# Mutations in a nanobody against a nematode globin domain

A tryptophan stands out on the helical surface of this target, a globin domain-containing protein from Ascaridoidea. It shares the site with two tyrosines, a histidine and a stretch of aliphatic side chains, along with several charged residues.

Target sequence: MYRLEYCNNLRPRCMDRLNARQRHIVQETFKVLDEDAAKAGLTIYARLLCKYPQYKNIWPQFRAIPDSSLVMSRELQMYGIVFMNAMRYIVDNIDNDEAIKEKIISIAGSHKKWGVHKTHIKNILVELLEVLCDRLRRNDPEVNDAWTVFIITLADLIDEVAN

Starting nanobody (VHH): QVQLVESGGGLVQAGDSLRLSCAASGRTSSIDAMGWFRQAPGKERERVASIDTGGSITDYADSVKGRFTISRDNAKRTLYLQMNTLKPEDTAVYYCAALEYFDWSYWGQGTQVTVSS

Structure prediction before any mutation:
């Protein structure tokens, strides 16, 4: 069975678990991260690799960067932007199932190749939420709930396509 | 989906300059970054320079810093590599590549650069 056939069996509405208010919250609060996407992406990856140093070895693009210069490297800044571009696309298209399915297929293909699993995806997205909460300078339960549903939904969708 | 075509290679003397171009066509909206790679005979392909599609982050291999400059013309969908103060060690086939997500998925056919002493 081809992966494309598998992907075509995805649910008609990819973000069904989020209600309209939660989708709005995700879109509006993401703008706070996106005001300085390069810094946000770098901070997310720096936090991730601080908590999970072994994750450096999962992505081929990180393996060549010396540990002593990793968090200040232009390569990590570049990949932070790549991460934020992917997130921006998904968030901007949160109500567009076709756009999300297309993006998920692309992401999942890379993740399967590198052995990136659901747990790795959730851990990165948790770090995104932590950086977001720091920038909002508050711990709003409604924002946390919306993002938690979004994180779980996105991680599940990517994992379903990859496996 | 994305096609990349390099041009501008050739035979030059040490100390000369050369400018490589890469024309991109097809579905380029998913491209996060572009870069130049090179492969000398008997060696592994190595990244030379890269630039994100927004143009905010450039990165260079240590061996070319200060001598090479990567740039883009978004209107022409063209990537450039300005190579100054060329050395015999820069002799290689140079490839244009495009990054989709975290994968360098698209590659040109390559253009030969030969630097004679």

All structures and binding changes here come from computational predictions of each variant's interface, and none is measured. Residues are numbered sequentially along each chain, without an antibody scheme.

In the starting design, the binder's CDR3 places Phe102 against target Trp114, Tyr101 against target His111, and Asp103 in a salt bridge with target Lys113. CDR1 and CDR2 meet the target's helical stretch from Arg74 to Asn85, while framework Arg47 pairs with target Glu75. Each trial is compared with the baseline, the best design so far.

## Trial 1: I57L + D103E

I57L + D103E is predicted to improve binding. In CDR2, Leu57 lies against the same target residues as the isoleucine: Arg74, Gln77, Met78 and Ile81. In CDR3, Glu103 keeps the salt bridge to target Lys113 and adds a hydrogen bond and packing with Trp114, plausibly because its extra methylene extends its reach. Binder Ala33, Asp52 and Phe102 also gain contacts with target Met78, Ile81 and Trp59, respectively. Neither mutation can be credited alone, and both enter the baseline.

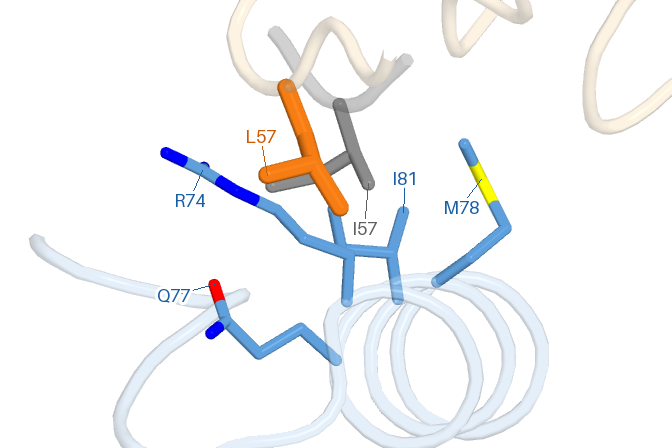
I57L, with the old side chain in gray, the new one in orange, and target Arg74, Gln77, Met78 and Ile81 in blue. Here and below, any dashes link polar atoms that lie close in one sampled model; the discussion ignores those that don't recur across predictions.

## Trial 2: D52G + F102M

With D52G + F102M, predicted affinity falls sharply. In the baseline, CDR2 Asp52 rests on target Met78 and Ile81, and CDR3 Phe102 sits among target Tyr45, Trp59, Tyr79, Val82, Phe83 and Trp114. The variant cannot be placed reliably, so its contacts are unknown. A flexible methionine may fill this aromatic pocket less well than a ring, and glycine removes a packing side chain. Neither is kept.

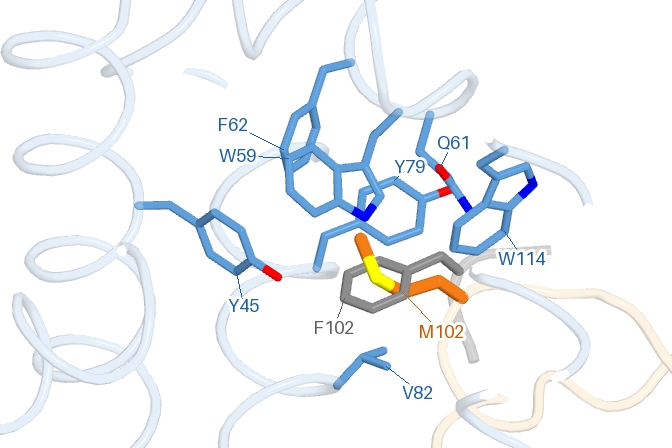
F102M among target Tyr45, Trp59, Tyr79, Val82 and Trp114.

## Trial 3: A33P + L99I

A33P + L99I is predicted to destabilize the complex severely. Beforehand, CDR1 Ala33 touches target Met78, while CDR3 Leu99 only grazes Met78 and Val82. No dependable arrangement emerges for the variant, and these modest contacts do not explain so large a loss. Proline and β-branched isoleucine both restrict the backbone and might distort the loops. The baseline stands.

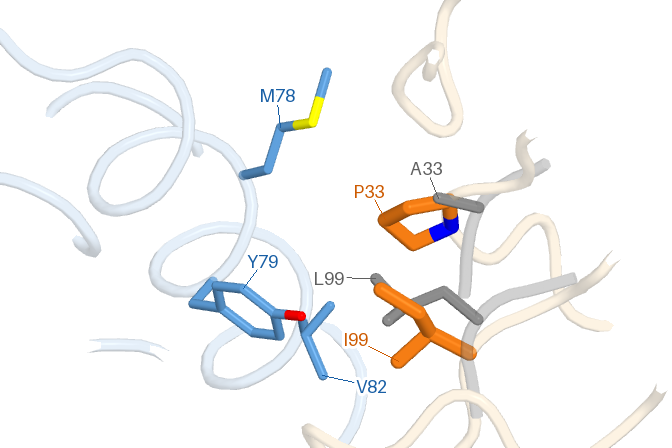
A33P and L99I beside target Met78, Tyr79 and Val82.

## Trial 4: S56T + L57K

Predicted affinity drops steeply with S56T + L57K, both in CDR2. Ser56 merely brushes target Ile81, whereas Leu57 covers the patch formed by target Arg74, Gln77, Met78 and Ile81. The variant's position is uncertain, but lysine would bring a positive charge onto a partly nonpolar surface beside an arginine, a plausible cost. Both mutations are dropped.

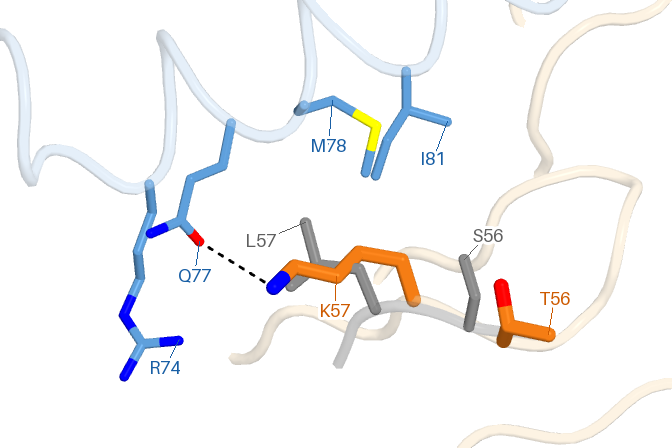
S56T and L57K near target Arg74, Gln77, Met78 and Ile81.

## Trial 5: D32L + D52V

D32L + D52V is predicted to impair binding greatly. CDR1 Asp32 lies against target Val82 and hydrogen-bonds to Asn85, a bond that a leucine side chain cannot make. Binder Asp52 faces the nonpolar target residues Met78 and Ile81, where valine seems chemically reasonable. Suspicion therefore leans toward position 32, although there is no trustworthy model of the new contacts. The baseline is unchanged.

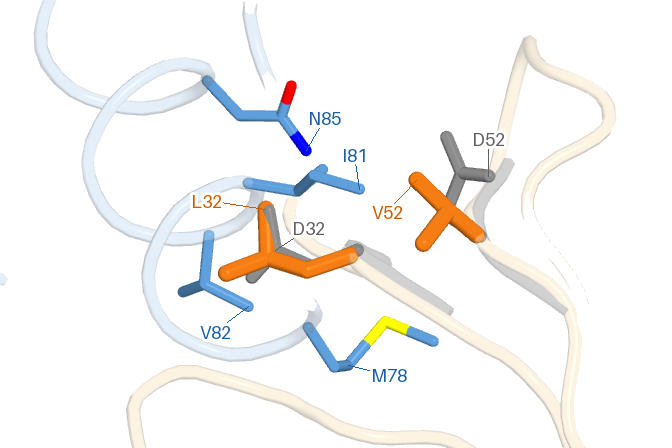
D32L and D52V, overlaid on the baseline's pose, with target Met78, Ile81, Val82 and Asn85.

## Trial 6: Y101G

Y101G is predicted to destabilize the complex markedly and is not kept. CDR3 Tyr101 nestles against target Ala86, Ile107, Ser110, His111 and Trp114 and hydrogen-bonds to His111, whereas glycine manages only a glancing contact with Val82. The neighboring binder residue, Phe102, also loses its packing with target Tyr45 and Trp59 and its backbone hydrogen bond to Gln61. The tyrosine thus appears both to fill its own pocket and to position the next ring.

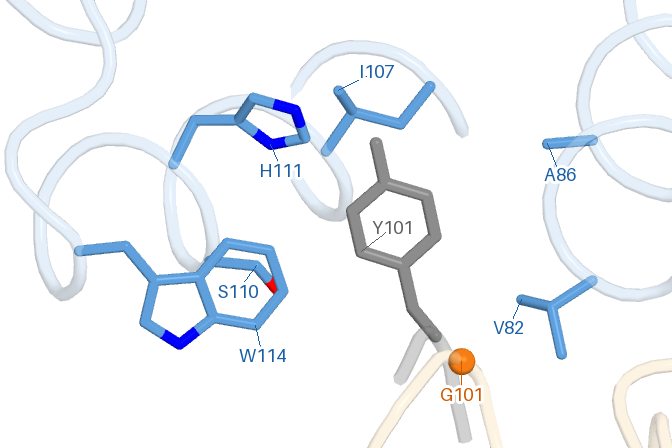
Y101G with target Val82, Ala86, Ile107, Ser110, His111 and Trp114.

## Trial 7: T53P + L57G

T53P + L57G brings a large fall in predicted affinity. In the baseline's CDR2, Thr53 hardly reaches target Asn85, while Leu57 spans the patch around target Met78 and Ile81. The variant has no well-defined placement. Glycine would leave that patch uncovered and proline could bend the loop, so either may be responsible. Neither is carried forward.

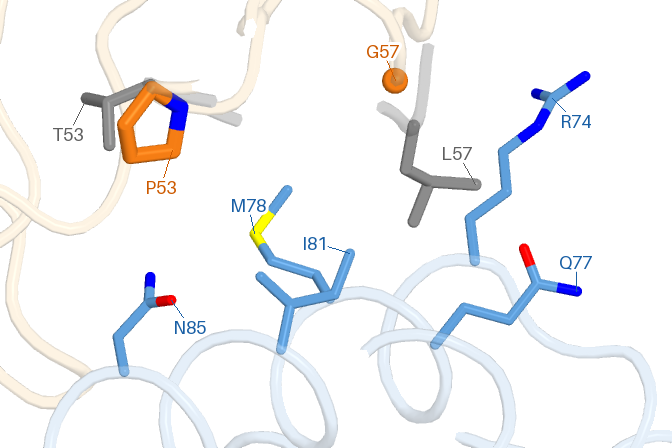
T53P and L57G alongside target Arg74, Gln77, Met78, Ile81 and Asn85.

## Trial 8: D32Y + L57F

D32Y + L57F is predicted to impair binding severely, leaving the baseline as it is. Bulky rings replace both Asp32, the hydrogen-bond partner of target Asn85, and Leu57, which fits against the target helix at Met78 and Ile81. Either ring might be hard to accommodate, but the modelled complex is too uncertain to show which.

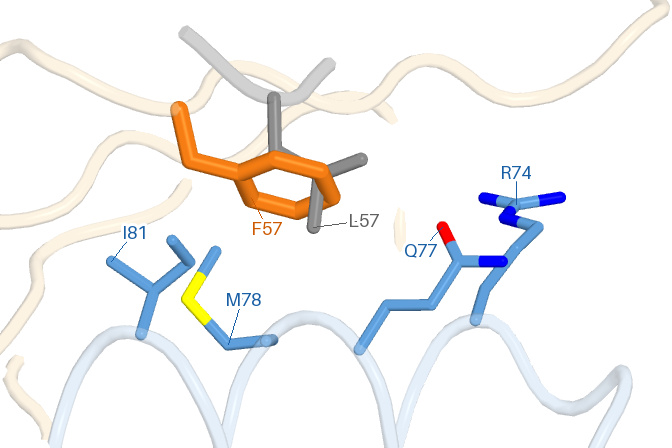
L57F facing target Arg74, Gln77, Met78 and Ile81.

## Trial 9: D52V + F102Y

Predicted affinity rises with D52V + F102Y. Tyr102 keeps a ring against target Tyr45, Tyr79, Val82 and Trp114 and adds a hydrogen bond to Tyr45. It gives up contacts with target Trp59 and Phe83, and meets Gln61 through packing in place of a backbone hydrogen bond. Val52 retains target Ile81 but not Met78. Elsewhere, binder Thr58 gains a backbone hydrogen bond to target Arg74, and binder Trp104 takes over from Ala33 on target Met78.

The added hydroxyl and the removal of a charge from a nonpolar surface could each help, and both mutations join the baseline. Because valine is tolerated here, D32L becomes the likelier cause of the loss in trial 5.

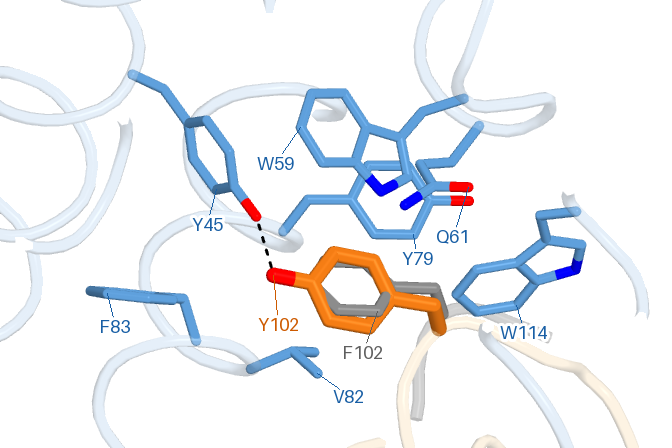
F102Y surrounded by target Tyr45, Trp59, Gln61, Tyr79, Val82, Phe83 and Trp114.

## Trial 10: S30L + L57F

S30L + L57F is predicted to destabilize the complex strongly. CDR1 Ser30 has no consistent partner, while Leu30 reaches target Tyr89, Glu102 and Lys103. Phe57 keeps target Gln77, Met78 and Ile81 but loses Arg74. Binder Asp32 trades its hydrogen bond to target Asn85 for a salt bridge with Lys103, and binder Leu99 leaves target Met78.

Further gains, including a salt bridge from binder Asp59 to target Arg74, do not compensate, perhaps because the whole fit has shifted. L57F now features in two large losses, though never alone. The pair is discarded.

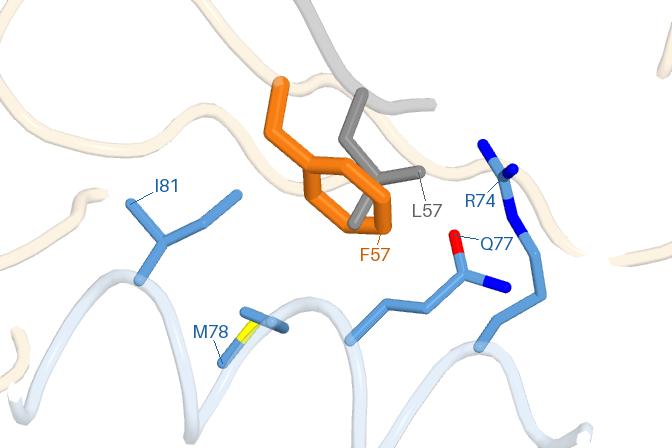
L57F with target Arg74, Gln77, Met78 and Ile81.

## Trial 11: G54R

G54R is predicted to stabilize the complex and enters the baseline. CDR2 Gly54 makes no lasting contact, whereas Arg54 lies against target Arg88. Their like charges are close, but arginines can stack their flat guanidinium groups and pack their long stems, which may outweigh the repulsion. Binder Tyr102 loses its packing with target Gln61, though the new baseline shows a backbone hydrogen bond between them.

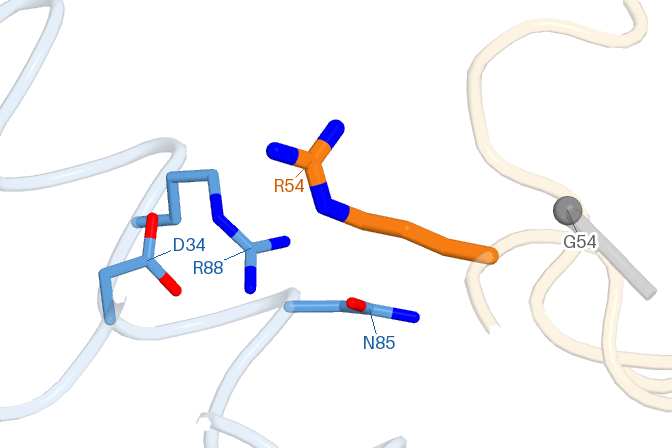
G54R near target Asp34, Asn85 and Arg88.

## Trial 12: L99G

Predicted affinity falls a long way with L99G. In the current baseline, CDR3 Leu99 rests on target Met78, and the glycine variant cannot be positioned with confidence. Losing that nonpolar contact may be only part of the cost, since glycine could also loosen the loop that presents Tyr101 and Tyr102. Leucine stays.

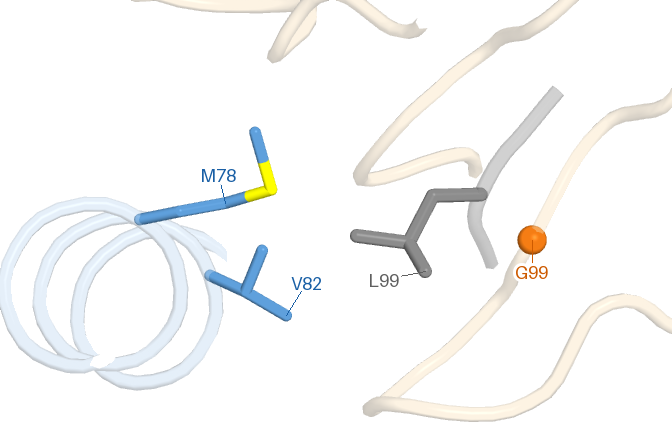
L99G next to target Met78 and Val82.

## Trial 13: D32V + Y102K

D32V + Y102K is predicted to impair binding heavily, and neither mutation is retained. The new contacts cannot be established. Valine lacks the polar group needed to reproduce a side-chain hydrogen bond to target Asn85, and lysine would put a charge where Tyr102 meets target Tyr45, Tyr79, Val82 and Trp114. Either change could account for the loss.

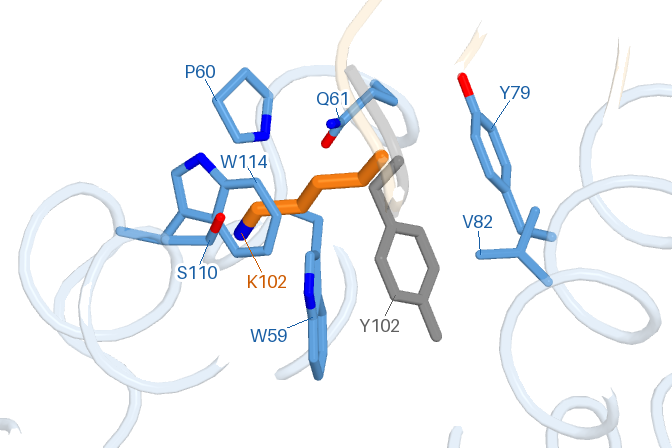
Y102K, overlaid on the baseline's pose, with target Trp59, Gln61, Tyr79, Val82 and Trp114.

## Trial 14: Y101H

With Y101H, predicted affinity falls sharply. His101 touches and hydrogen-bonds to target Ser106 but keeps none of the tyrosine's contacts, including the bond to His111. Binder Tyr102 also loses its packing with target Tyr45 and its backbone bond to Gln61, echoing Y101G. A smaller, more polar ring apparently cannot hold this pocket, so the baseline keeps tyrosine.

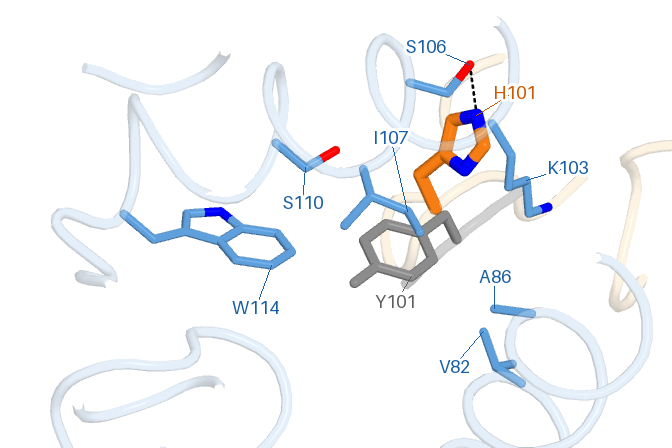
Y101H among target Ala86, Ser106, Ile107, Ser110 and Trp114.

## Trial 15: A33M

A33M is predicted to destabilize the complex greatly. CDR1 Ala33 only skims target Met78, while Met33 presses against both Met78 and Tyr79. Binder Val52 gains contact with target Met78, but binder Leu99 moves from Met78 to Tyr79 and Val82, and binder Tyr102 loses its packing with target Tyr45. The longer side chain probably crowds CDR3 out of its preferred position. Alanine is retained.

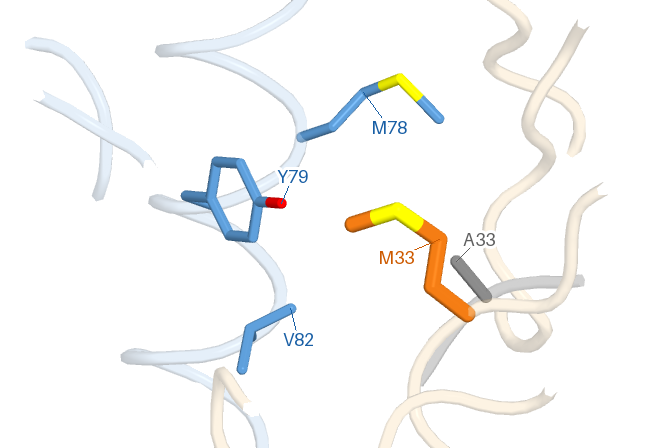
A33M beside target Met78, Tyr79 and Val82.

## The resulting design: D52V + G54R + I57L + F102Y + D103E

The best design is the baseline set in trial 11. Its predicted binding is far better than that of the starting nanobody, and its interface is modelled with confidence.

Final sequence: QVQLVESGGGLVQAGDSLRLSCAASGRTSSIDAMGWFRQAPGKERERVASIVTRGSLTDYADSVKGRFTISRDNAKRTLYLQMNTLKPEDTAVYYCAALEYYEWSYWGQGTQVTVSS

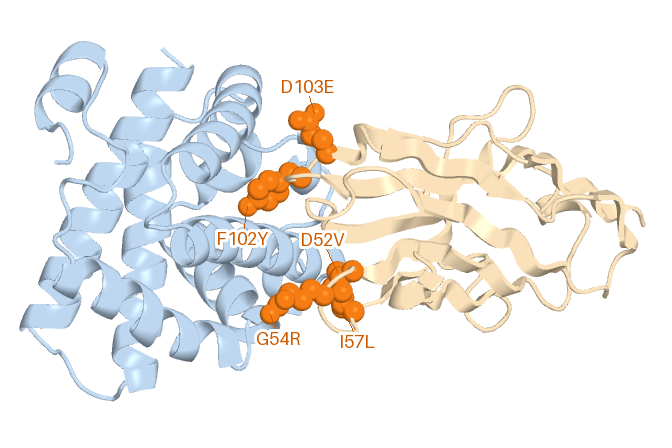
The whole final complex, with the target in pale blue, the binder in pale orange, and side chains that differ from the start as orange spheres.

## What this target wants from a binder

The predictions favor two adjacent tyrosines in CDR3, both touching target Trp114. Tyr101 hydrogen-bonds to target His111 and has the clearest support, since glycine and histidine each cause a large predicted loss alone. Position 102 appears to need an aromatic ring, with tyrosine adding a bond to target Tyr45. Beside them, Glu103 reaches target Ser110, Lys113 and Trp114, and Leu99 covers target Met78.

In CDR2, the favored design sets moderately sized aliphatic residues, Val52 and Leu57, against target Ile81, and Arg54 along target Arg88. It retains the polar links from binder Asp32 to target Asn85 and from binder Arg47 to target Glu75. Of its mutations, only G54R is tested in isolation, and the preferences at positions 32, 52, 57, 102 and 103 rest on paired changes.

The predictions argue against glycine at binder position 99, a smaller residue at 101 and bulk at 33. Less certainly, they disfavor replacing Asp32 with a hydrophobic residue, removing the ring at 102, or putting lysine, glycine or phenylalanine at 57. Added contacts appear worthwhile only when the two tyrosines and their supporting residues stay seated.